Nanobody mutations against a Chloroflexota repeat protein

A serine at the start of a glycine-rich loop was the most distinctive residue of this site, a polar landmark on a surface made largely of small and aliphatic residues. The target was a secreted repeat protein with a Y-X4-D motif from a Chloroflexota bacterium, possibly a single domain of it.

Target sequence: MGTLLVAASNGHTLYTFNSDTLGVSNCKSGCSSTWPPLSVPAGVTPSGGAGVTGPLGTITRDDGSLQVTYKGLPLYFFHGDSKPGDTNGNYTGWKLVKP

Starting nanobody sequence: QVQLQESGGGLVQPGGSLRLSCSASGSTSRIYLMGWYRQALGKQRELVANIFDDGRAYYIDSVKGRFTISRDNAKNMVYLQMNSLKPEDTAVYFCNALPLIYIPSGNGGGYWGQGTQVTVSS

Predicted structure:
């Protein structure tokens, strides 16, 4: 699978949604239950480790929560991933996030 | 990016104490998770303690009650107070800083310091 990005909060794999566009999440309620957004509290600037060189940002979801973006695309977990290293969300419509 | 510098290691008798310090430079953002790992001769690197940016701390069972991790977000410092040291605590201790998004690797990912030797012997 190559080099992948994970979130420090739980060590879990991050995904992007192919139907999203720059700065816009199209994974709304229902979708977001299966693909929870990577969120940060208000006032938190997302940070990246060594090798994470693309721009990080946030967008505000309809419920007011902040979702992290990488290279402008919203980031998600997959509910079916149970432990670090799982990549069970790697199927049609979704991509693993590479540096 | 972030550079980590450990200090405070040394030689100490069983039952003694040491305080390790780690300074983080090169980032204006609060680092999400900081921690201490150790590697004894011939063994794999293991977690000792972690501390989140909000102060929640985790310890492995073998150090609970003896070690205390703390951080000073204003100074970008993390500390490990090690009391009641035992010979099995002998290891190189590494500071680790894990930003919110990282690339996992064989050494656990994030930024690592160079390590500081702690030796506990009579």
């Amino acid at each position: 699978m190559g080099t992948l990005l994970v979130a420090a909060s739980n060590g879990h794999t991050l995904y992007t949604f192919n139907s999203d566009t720059l700065g816009v999440s199209n994974c709304k309620s229902g979708c977001s239950s299966t693909w929870p957004p990577l969120s940060v509290p208000a006032g938190v600037t997302p940070s990246g480790g060594a090798g994470v060189t693309g721009p990080l940002g946030t967008i505000t979801r309809d419920d007011g929560s902040l979702q992290v973006t990488y290279k402008g695309l919203p980031l998600y977990f997959f509910h079916g991933d149970s432990k670090p290293g799982d990549t069970n969300g790697n199927y049609t419509g979704w991509k693993l996030v590479k540096p | 990016q972030v550079q980590l510098q450990e200090s405070g290691g040394g030689l100490v008798q069983p039952g003694g104490s040491l305080r390790l310090s780690c300074s983080a430079s090169g980032s204006t953002s609060r680092i999400y998770l900081m921690g201490w790992y150790r590697q004894a001769l011939g063994k794999q690197r293991e977690l000792v303690a972690n501390i989140f940016d909000d102060g929640r701390a985790y310890y492995i069972d073998s150090v609970k009650g003896r070690f205390t991790i703390s951080r000073d977000n204003a100074k970008n410092m993390v500390y490990l107070q090690m009391n009641s040291l035992k010979p099995e605590d002998t290891a190189v201790y590494f500071c680790n800083a894990l930003p919110l998004i990282y690339i996992p690797s064989g050494n656990g990912g994030g930024y690592w310091g160079q390590g500081t030797q702690v030796t506990v012997s009579s």

All structures and outcomes here were computed from models of the interface, not measured. Residues are numbered sequentially along each chain, without an antibody scheme.

The starting binder made contact mainly through CDR3. Its Leu100, Ile101 and Tyr102 formed backbone hydrogen bonds with target Val6 and Ala8 on one side, and with that serine, Ser47, and Gly49 on the other. Binder Ile103 lay in a mostly nonpolar patch nearby.

In round 1, Leu98→Arg left predicted binding about as it was. The CDR3 leucine had rested against target Ala8, whereas arginine only grazed it, and binder Leu100 lost one hydrogen bond to target Ser47. These contacts apparently mattered little, and the starting design was retained.

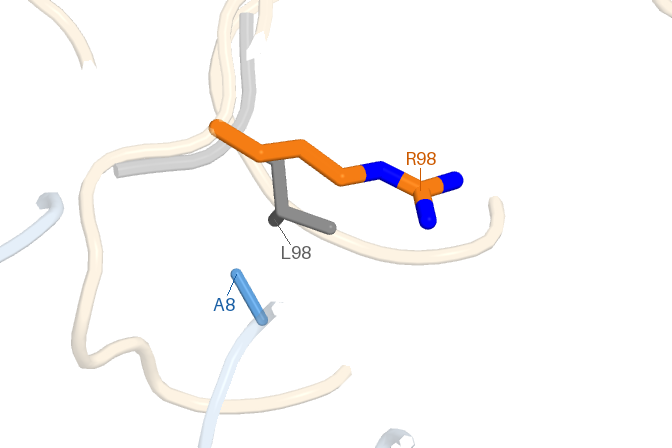
Leu98→Arg beside target Ala8, with the old side chain in gray, the new one in orange and the target in blue. These views use one predicted model apiece and draw its polar contacts as dashes; some don't hold up in repeat predictions, and the text doesn't count them.

In round 2, the predicted effect of Phe52→Trp on binding, judged against the starting design, was an improvement. Neither ring at this CDR2 position held a steady contact with the target, so the contacts did not explain the gain. Trp52 was carried forward.

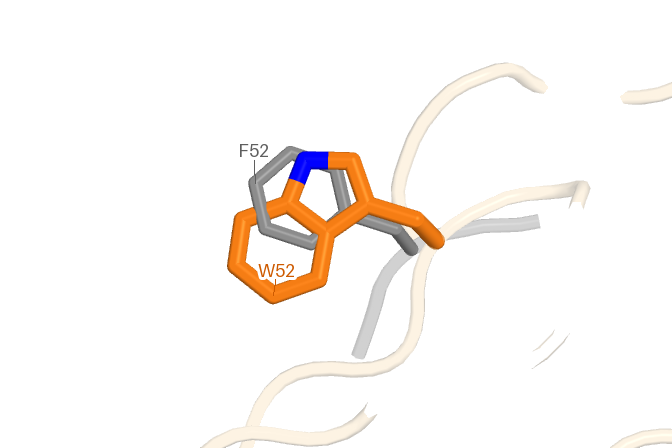
Phe52→Trp, with no target residue near enough to be drawn.

In round 3, Ile103→Thr made the modelled binder far less sticky toward the target. Isoleucine had lain among target Thr3, Leu5, Gly51, Val52 and Pro99, and the threonine variant could not be placed reliably. A smaller, polar side chain probably suited this greasy patch poorly. Ile103 stayed.

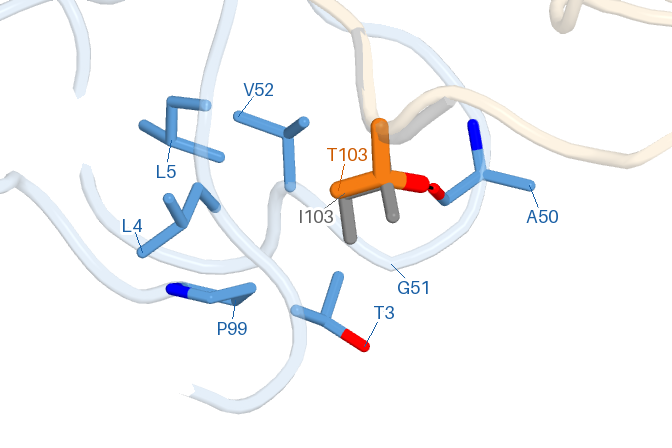
Ile103→Thr with target Thr3, Leu5, Gly51, Val52 and Pro99.

Against the best design so far, the Tyr32→Asn variant of round 4 lost on predicted affinity. The CDR1 tyrosine had leaned on target Ala8 and Ser9. Losing the ring may have removed useful support, but the variant's position was too uncertain to show what asparagine did. The variant was set aside.

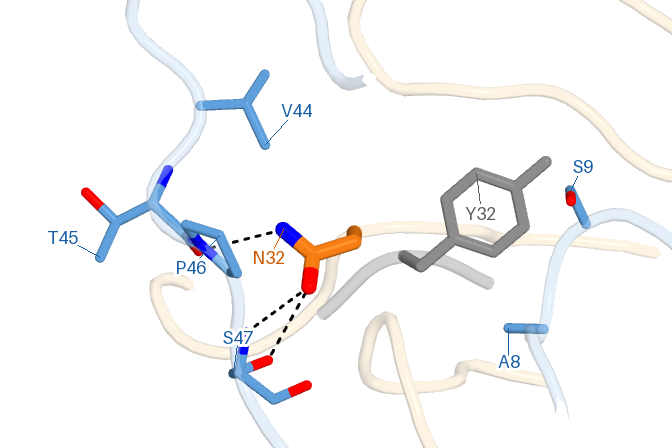
Tyr32→Asn with target Ala8, Ser9 and Val44 through Ser47.

Round 5 introduced Leu100→Val + Pro104→Arg, and the computed outcome for binding was a steep decline. In CDR3, Leu100 had bonded through its backbone to target Ala8 and Ser47, while Pro104 had covered target Val6. No dependable binding arrangement emerged. Either the shorter side chain or the new charge could have been responsible, and neither was kept.

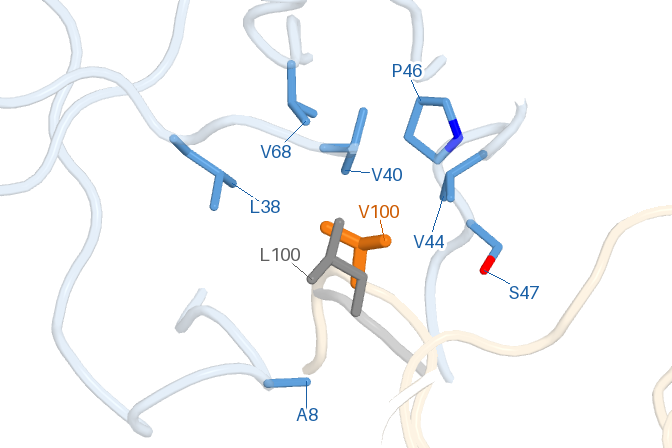
Leu100→Val among target Ala8, Leu38, Val40, Pro46 and Val68.

In round 6, the binder with Tyr32→Asn + Asp54→Ser was predicted to outbind the best design so far by a wide margin. Where tyrosine had touched target Ala8 and Ser9, Asn32 hydrogen-bonded to the backbone of target Thr45 and Ser47 and met Pro46. In CDR2, Ser54 settled against target Gly43 and Val44, whereas aspartate had made no lasting contact. Binder Arg30, Leu33 and Trp52 also reached target Ser47, Ala8 and Val40, respectively, although CDR3 gave up some contact with target Ser47 and Val52.

Since Asn32 alone had been unfavorable, Ser54 made the difference in that setting, perhaps because removing a charge let CDR1 and CDR2 approach the uncharged target loop. Ser54 was never tested alone, and both mutations were carried forward.

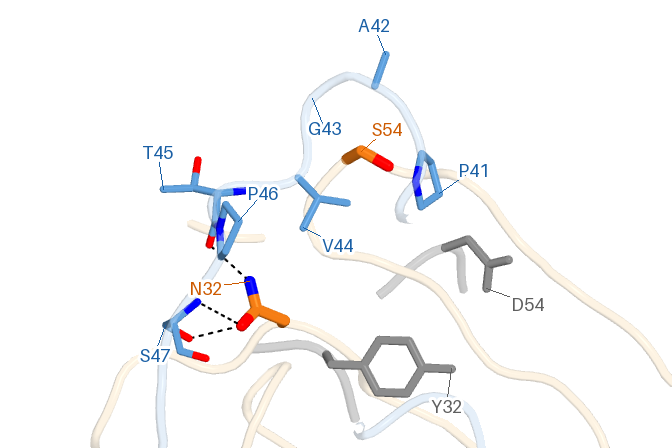
Tyr32→Asn + Asp54→Ser along target Pro41 through Ser47.

In round 7, Ile101→Met left predicted binding essentially unchanged. Methionine kept isoleucine's contacts with target Leu5, Leu14 and Leu56 and its backbone bonds to Ser47 and Gly49. It also reached target Tyr70 and Leu75, while binder Tyr102 lost touch with target Ala7. The hydrophobic pocket seemed to accept a flexible chain without rewarding its reach, and Ile101 stayed.

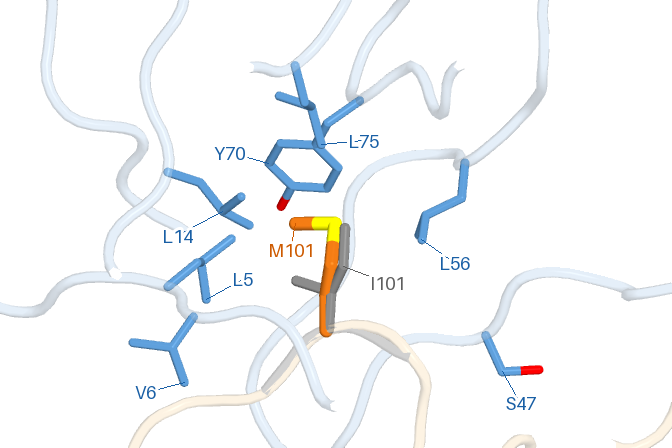
Ile101→Met among target Leu5, Leu14, Leu56, Tyr70 and Leu75.

In round 8, the computed effect of Pro104→Gly on binding, judged against the best design so far, was a reduction. Glycine traded proline's contact with target Val6 for a backbone hydrogen bond to target Leu4. That bond presumably did not repay the loss of the ring's nonpolar surface and rigidity. Proline was retained.

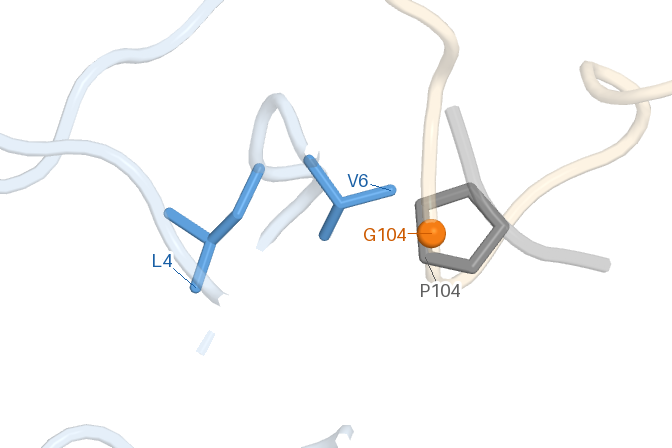
Pro104→Gly beside target Leu4 and Val6.

In round 9, Leu100→Ile rendered the binder much less sticky in the prediction. Both isomers touched target Val40, Pro46 and Val68 and bonded to the backbone of Ala8 and Ser47. Elsewhere, binder Leu33 left target Ala8, binder Asp53 lost its bond to target Thr45, and binder Arg30 moved from target Ser47 to Gly48 and Gly49. Branching next to the backbone may have disturbed how the loops sat, which would also fit the valine in round 5. Leu100 stayed.

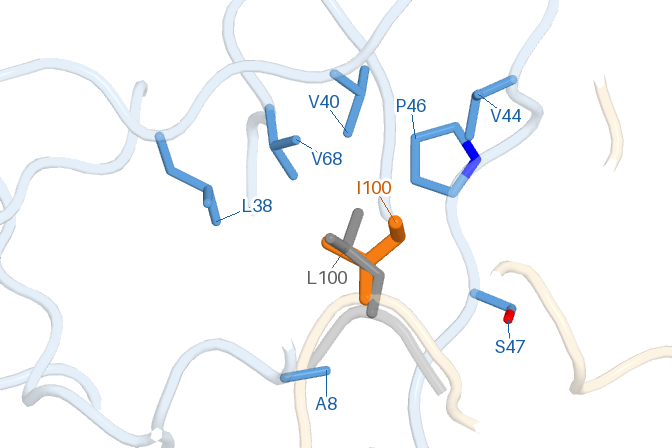
Leu100→Ile with target Ala8, Val40, Pro46, Ser47 and Val68.

Against the best design so far, the Arg56→Gly variant of round 10 roughly tied on predicted affinity. The CDR2 arginine had rested on target Pro41, and glycine made no consistent contact. The long, charged side chain seemed to offer little net benefit, but the mutation was not adopted.

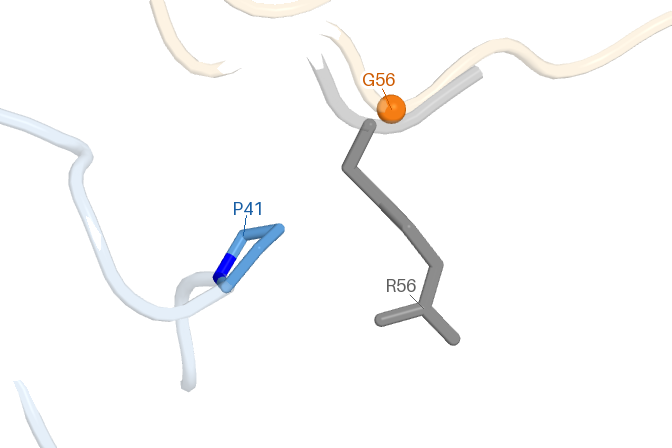
Arg56→Gly near target Pro41.

Round 11 applied Ile103→Thr to the design from round 6, and the modelled outcome for binding was a large decline. Threonine kept only target Thr3, giving up isoleucine's contacts with Leu5, Gly51 and Pro99. Binder Arg30 shifted, and binder Asp53 lost its bond to target Thr45. Together with round 3, this suggested a need for nonpolar bulk here, and isoleucine remained.

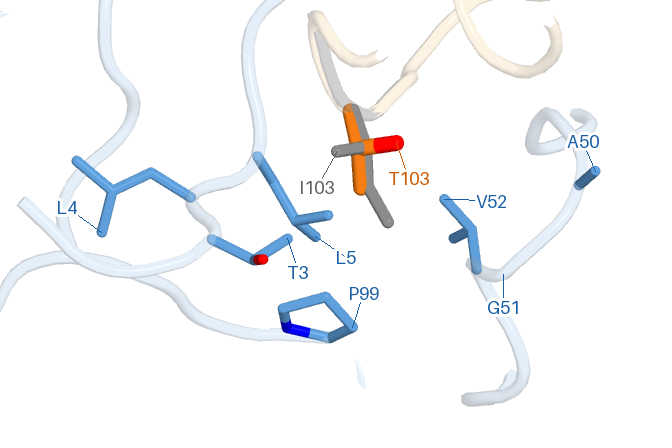
Ile103→Thr beside target Thr3, Leu5, Gly51 and Pro99.

In round 12, the binder with Tyr102→Asn was predicted to underperform the best design so far. The backbone bond to target Val6 survived, but asparagine touched only Ala8 where the ring had spanned Val6, Ala7 and Ala8. Among other shifts, binder Leu33 left target Ala8 as binder Pro99 reached it. A broad ring probably covered these small nonpolar residues better, and Tyr102 was kept.

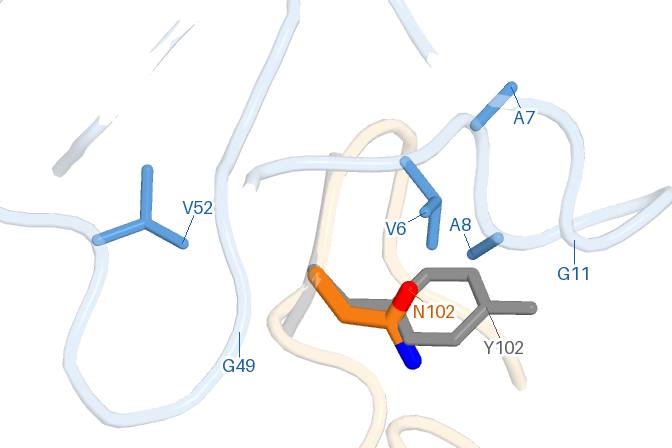
Tyr102→Asn alongside target Val6, Ala7 and Ala8.

In round 13, the binder mutation Pro99→Phe greatly weakened predicted binding. This CDR3 proline had sat against target Gly48 and Gly49, and the variant yielded no trustworthy placement. Phenylalanine may have been too bulky so close to the target backbone, or proline may have held CDR3 in shape. The mutation was dropped.

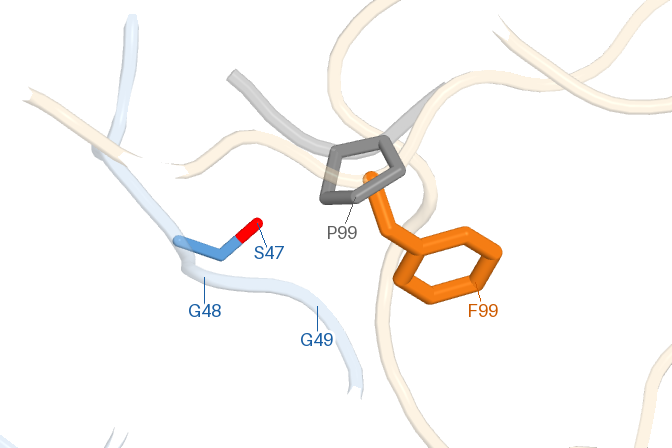
Binder Pro99→Phe, laid onto the earlier design's pose, with target Ser47, Gly48 and Gly49.

In round 14, the predicted effect of Asn32→Glu on binding was a large reduction from the best design so far. Glutamate touched target Ala8 instead of bonding to the backbone of Thr45 and Ser47, and binder Arg30, Leu33 and Trp52 lost the contacts gained in round 6. Unlike asparagine, a charged glutamate side chain cannot donate hydrogen bonds to backbone carbonyls, which was a likely cause. Asn32 stayed.

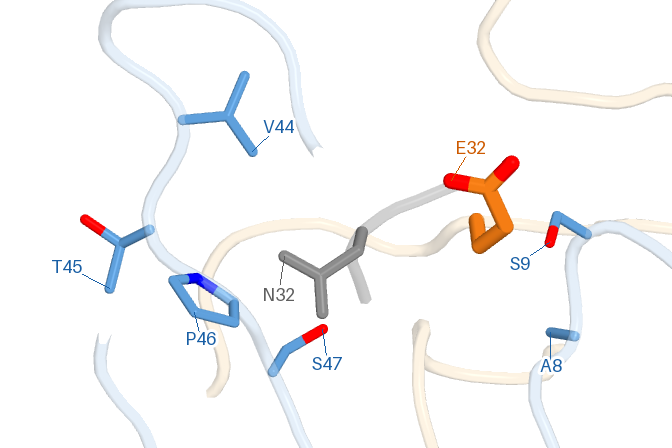
Asn32→Glu with target Ala8, Ser9 and Val44 through Ser47.

In round 15, Ile101→Tyr made the modelled binder far less sticky toward the target. Isoleucine had nestled among target Leu5, Leu14 and Leu56, whereas the tyrosine variant had no well-defined position. A rigid ring with a polar tip was plausibly a poor match for this leucine-lined pocket, and it was not kept.

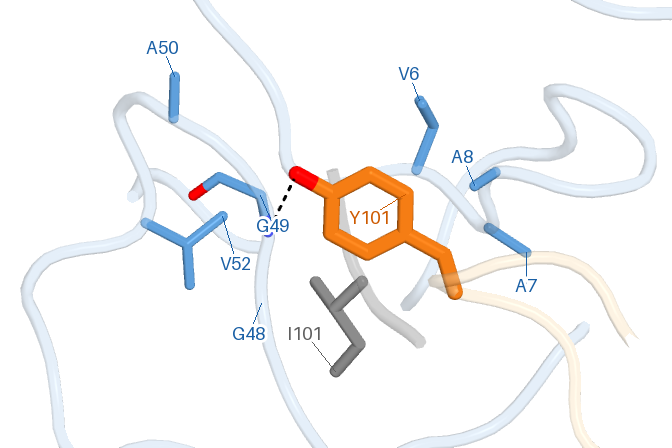
Ile101→Tyr with target Val6 through Ala8, Gly48 through Ala50, and Val52.

Against the best design so far, the Arg56→Ser variant of round 16 won on predicted affinity. Serine touched target Pro41 just as arginine had, so the contacts alone did not account for the gain. It may have shed needless bulk or charge while preserving the contact that glycine had lost. Ser56 was carried forward.

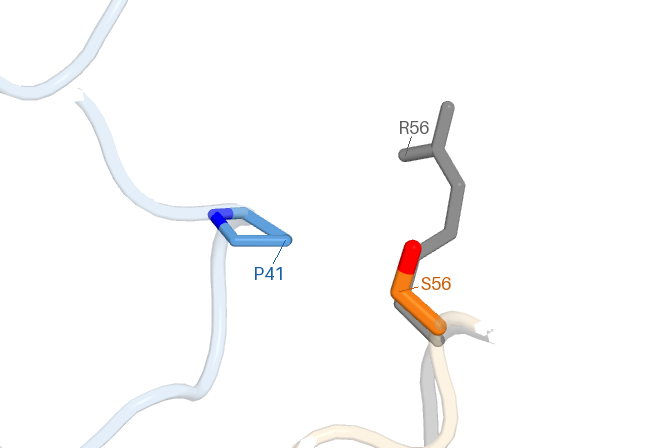
Arg56→Ser near target Pro41.

Round 17 introduced Ile101→Phe, and the computed outcome for binding was a sharp decline. The ring reached beyond target Leu5 and Leu14 to Val52, Leu56, Tyr70 and Leu75, but the residue lost its backbone bond to target Ser47. New hydrogen bonds from binder Arg30 and Asn32 did not compensate. The ring probably strained a backbone pairing that flexible methionine had preserved, and Ile101 remained.

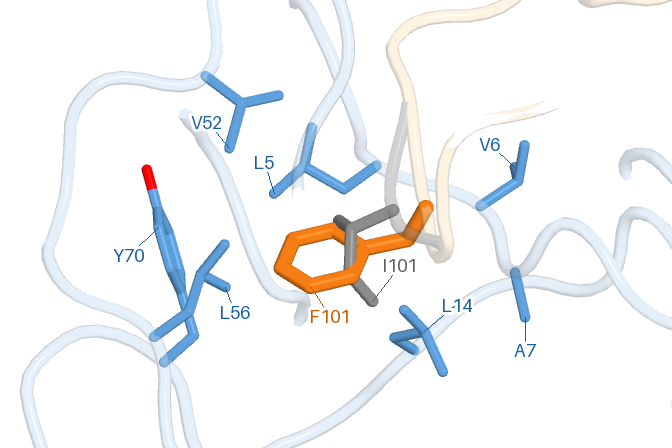
Ile101→Phe among target Leu5, Leu14, Val52, Leu56 and Tyr70.

In round 18, the binder with Asp53→Tyr + Tyr102→Glu was predicted to fall far short of the best design so far. In CDR2, Asp53 had touched target Val44 and bonded to the backbone of Thr45. Tyrosine did neither, and binder Ser54 came away from target Gly43 and Val44. Glu102 kept its backbone bond to target Val6 but otherwise met only Ala8. The loss could not be assigned to either mutation, and both were discarded.

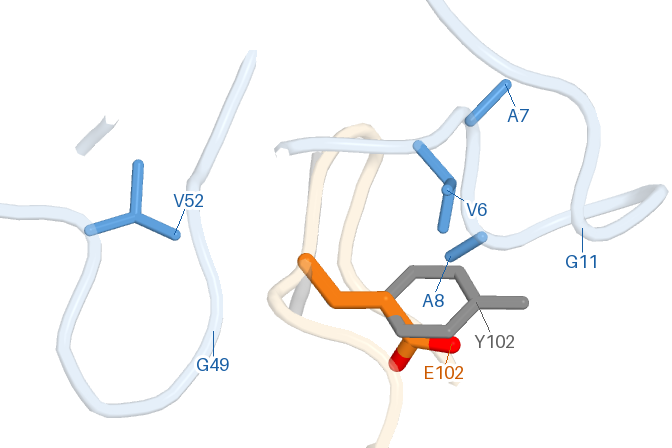
Tyr102→Glu alongside target Val6, Ala7 and Ala8.

The best design overall came from round 16 and carried Tyr32→Asn + Phe52→Trp + Asp54→Ser + Arg56→Ser. It was predicted to bind far better than the start, with a confidently modelled interface in which binder Trp52 lay against target Val40, Pro41 and Val44.

Final sequence: QVQLQESGGGLVQPGGSLRLSCSASGSTSRINLMGWYRQALGKQRELVANIWDSGSAYYIDSVKGRFTISRDNAKNMVYLQMNSLKPEDTAVYFCNALPLIYIPSGNGGGYWGQGTQVTVSS

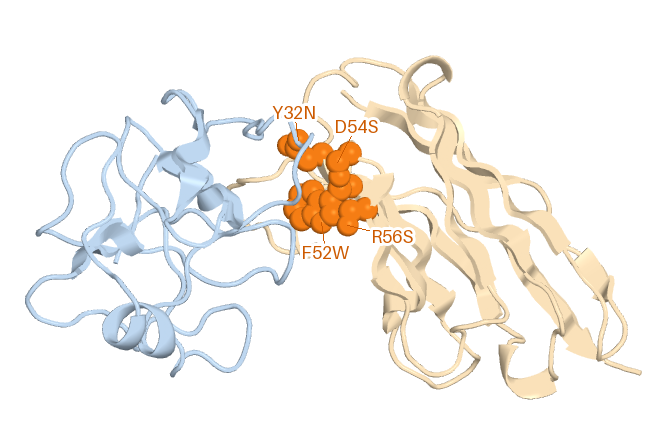
The whole final complex, with the target in pale blue, the binder in pale orange and the side chains that differ from the start as orange spheres.

The predictions favored a binder whose CDR3 paired its backbone with target Val6, Ala8, Ser47 and Gly49 and supplied closely fitting nonpolar side chains. On the binder, that meant proline at 99 and 104, leucine at 100, isoleucine or methionine at 101, tyrosine at 102 and isoleucine at 103, while position 98 tolerated arginine. They also favored a second grip along the target loop from Val40 to Ser47, made by binder Asn32 together with Ser54, a large ring at 52, the hydrogen-bonding Asp53 and a small serine at 56.

They disfavored aromatic rings at binder positions 99 and 101, branching next to the backbone at 100, small polar replacements at 102 and 103, glycine at 104, glutamate at 32, and Asn32 while Asp54 remained. In these models, reaching more of the hydrophobic pocket appeared to matter less than keeping the backbone pairing intact and the neighboring loops seated against the target.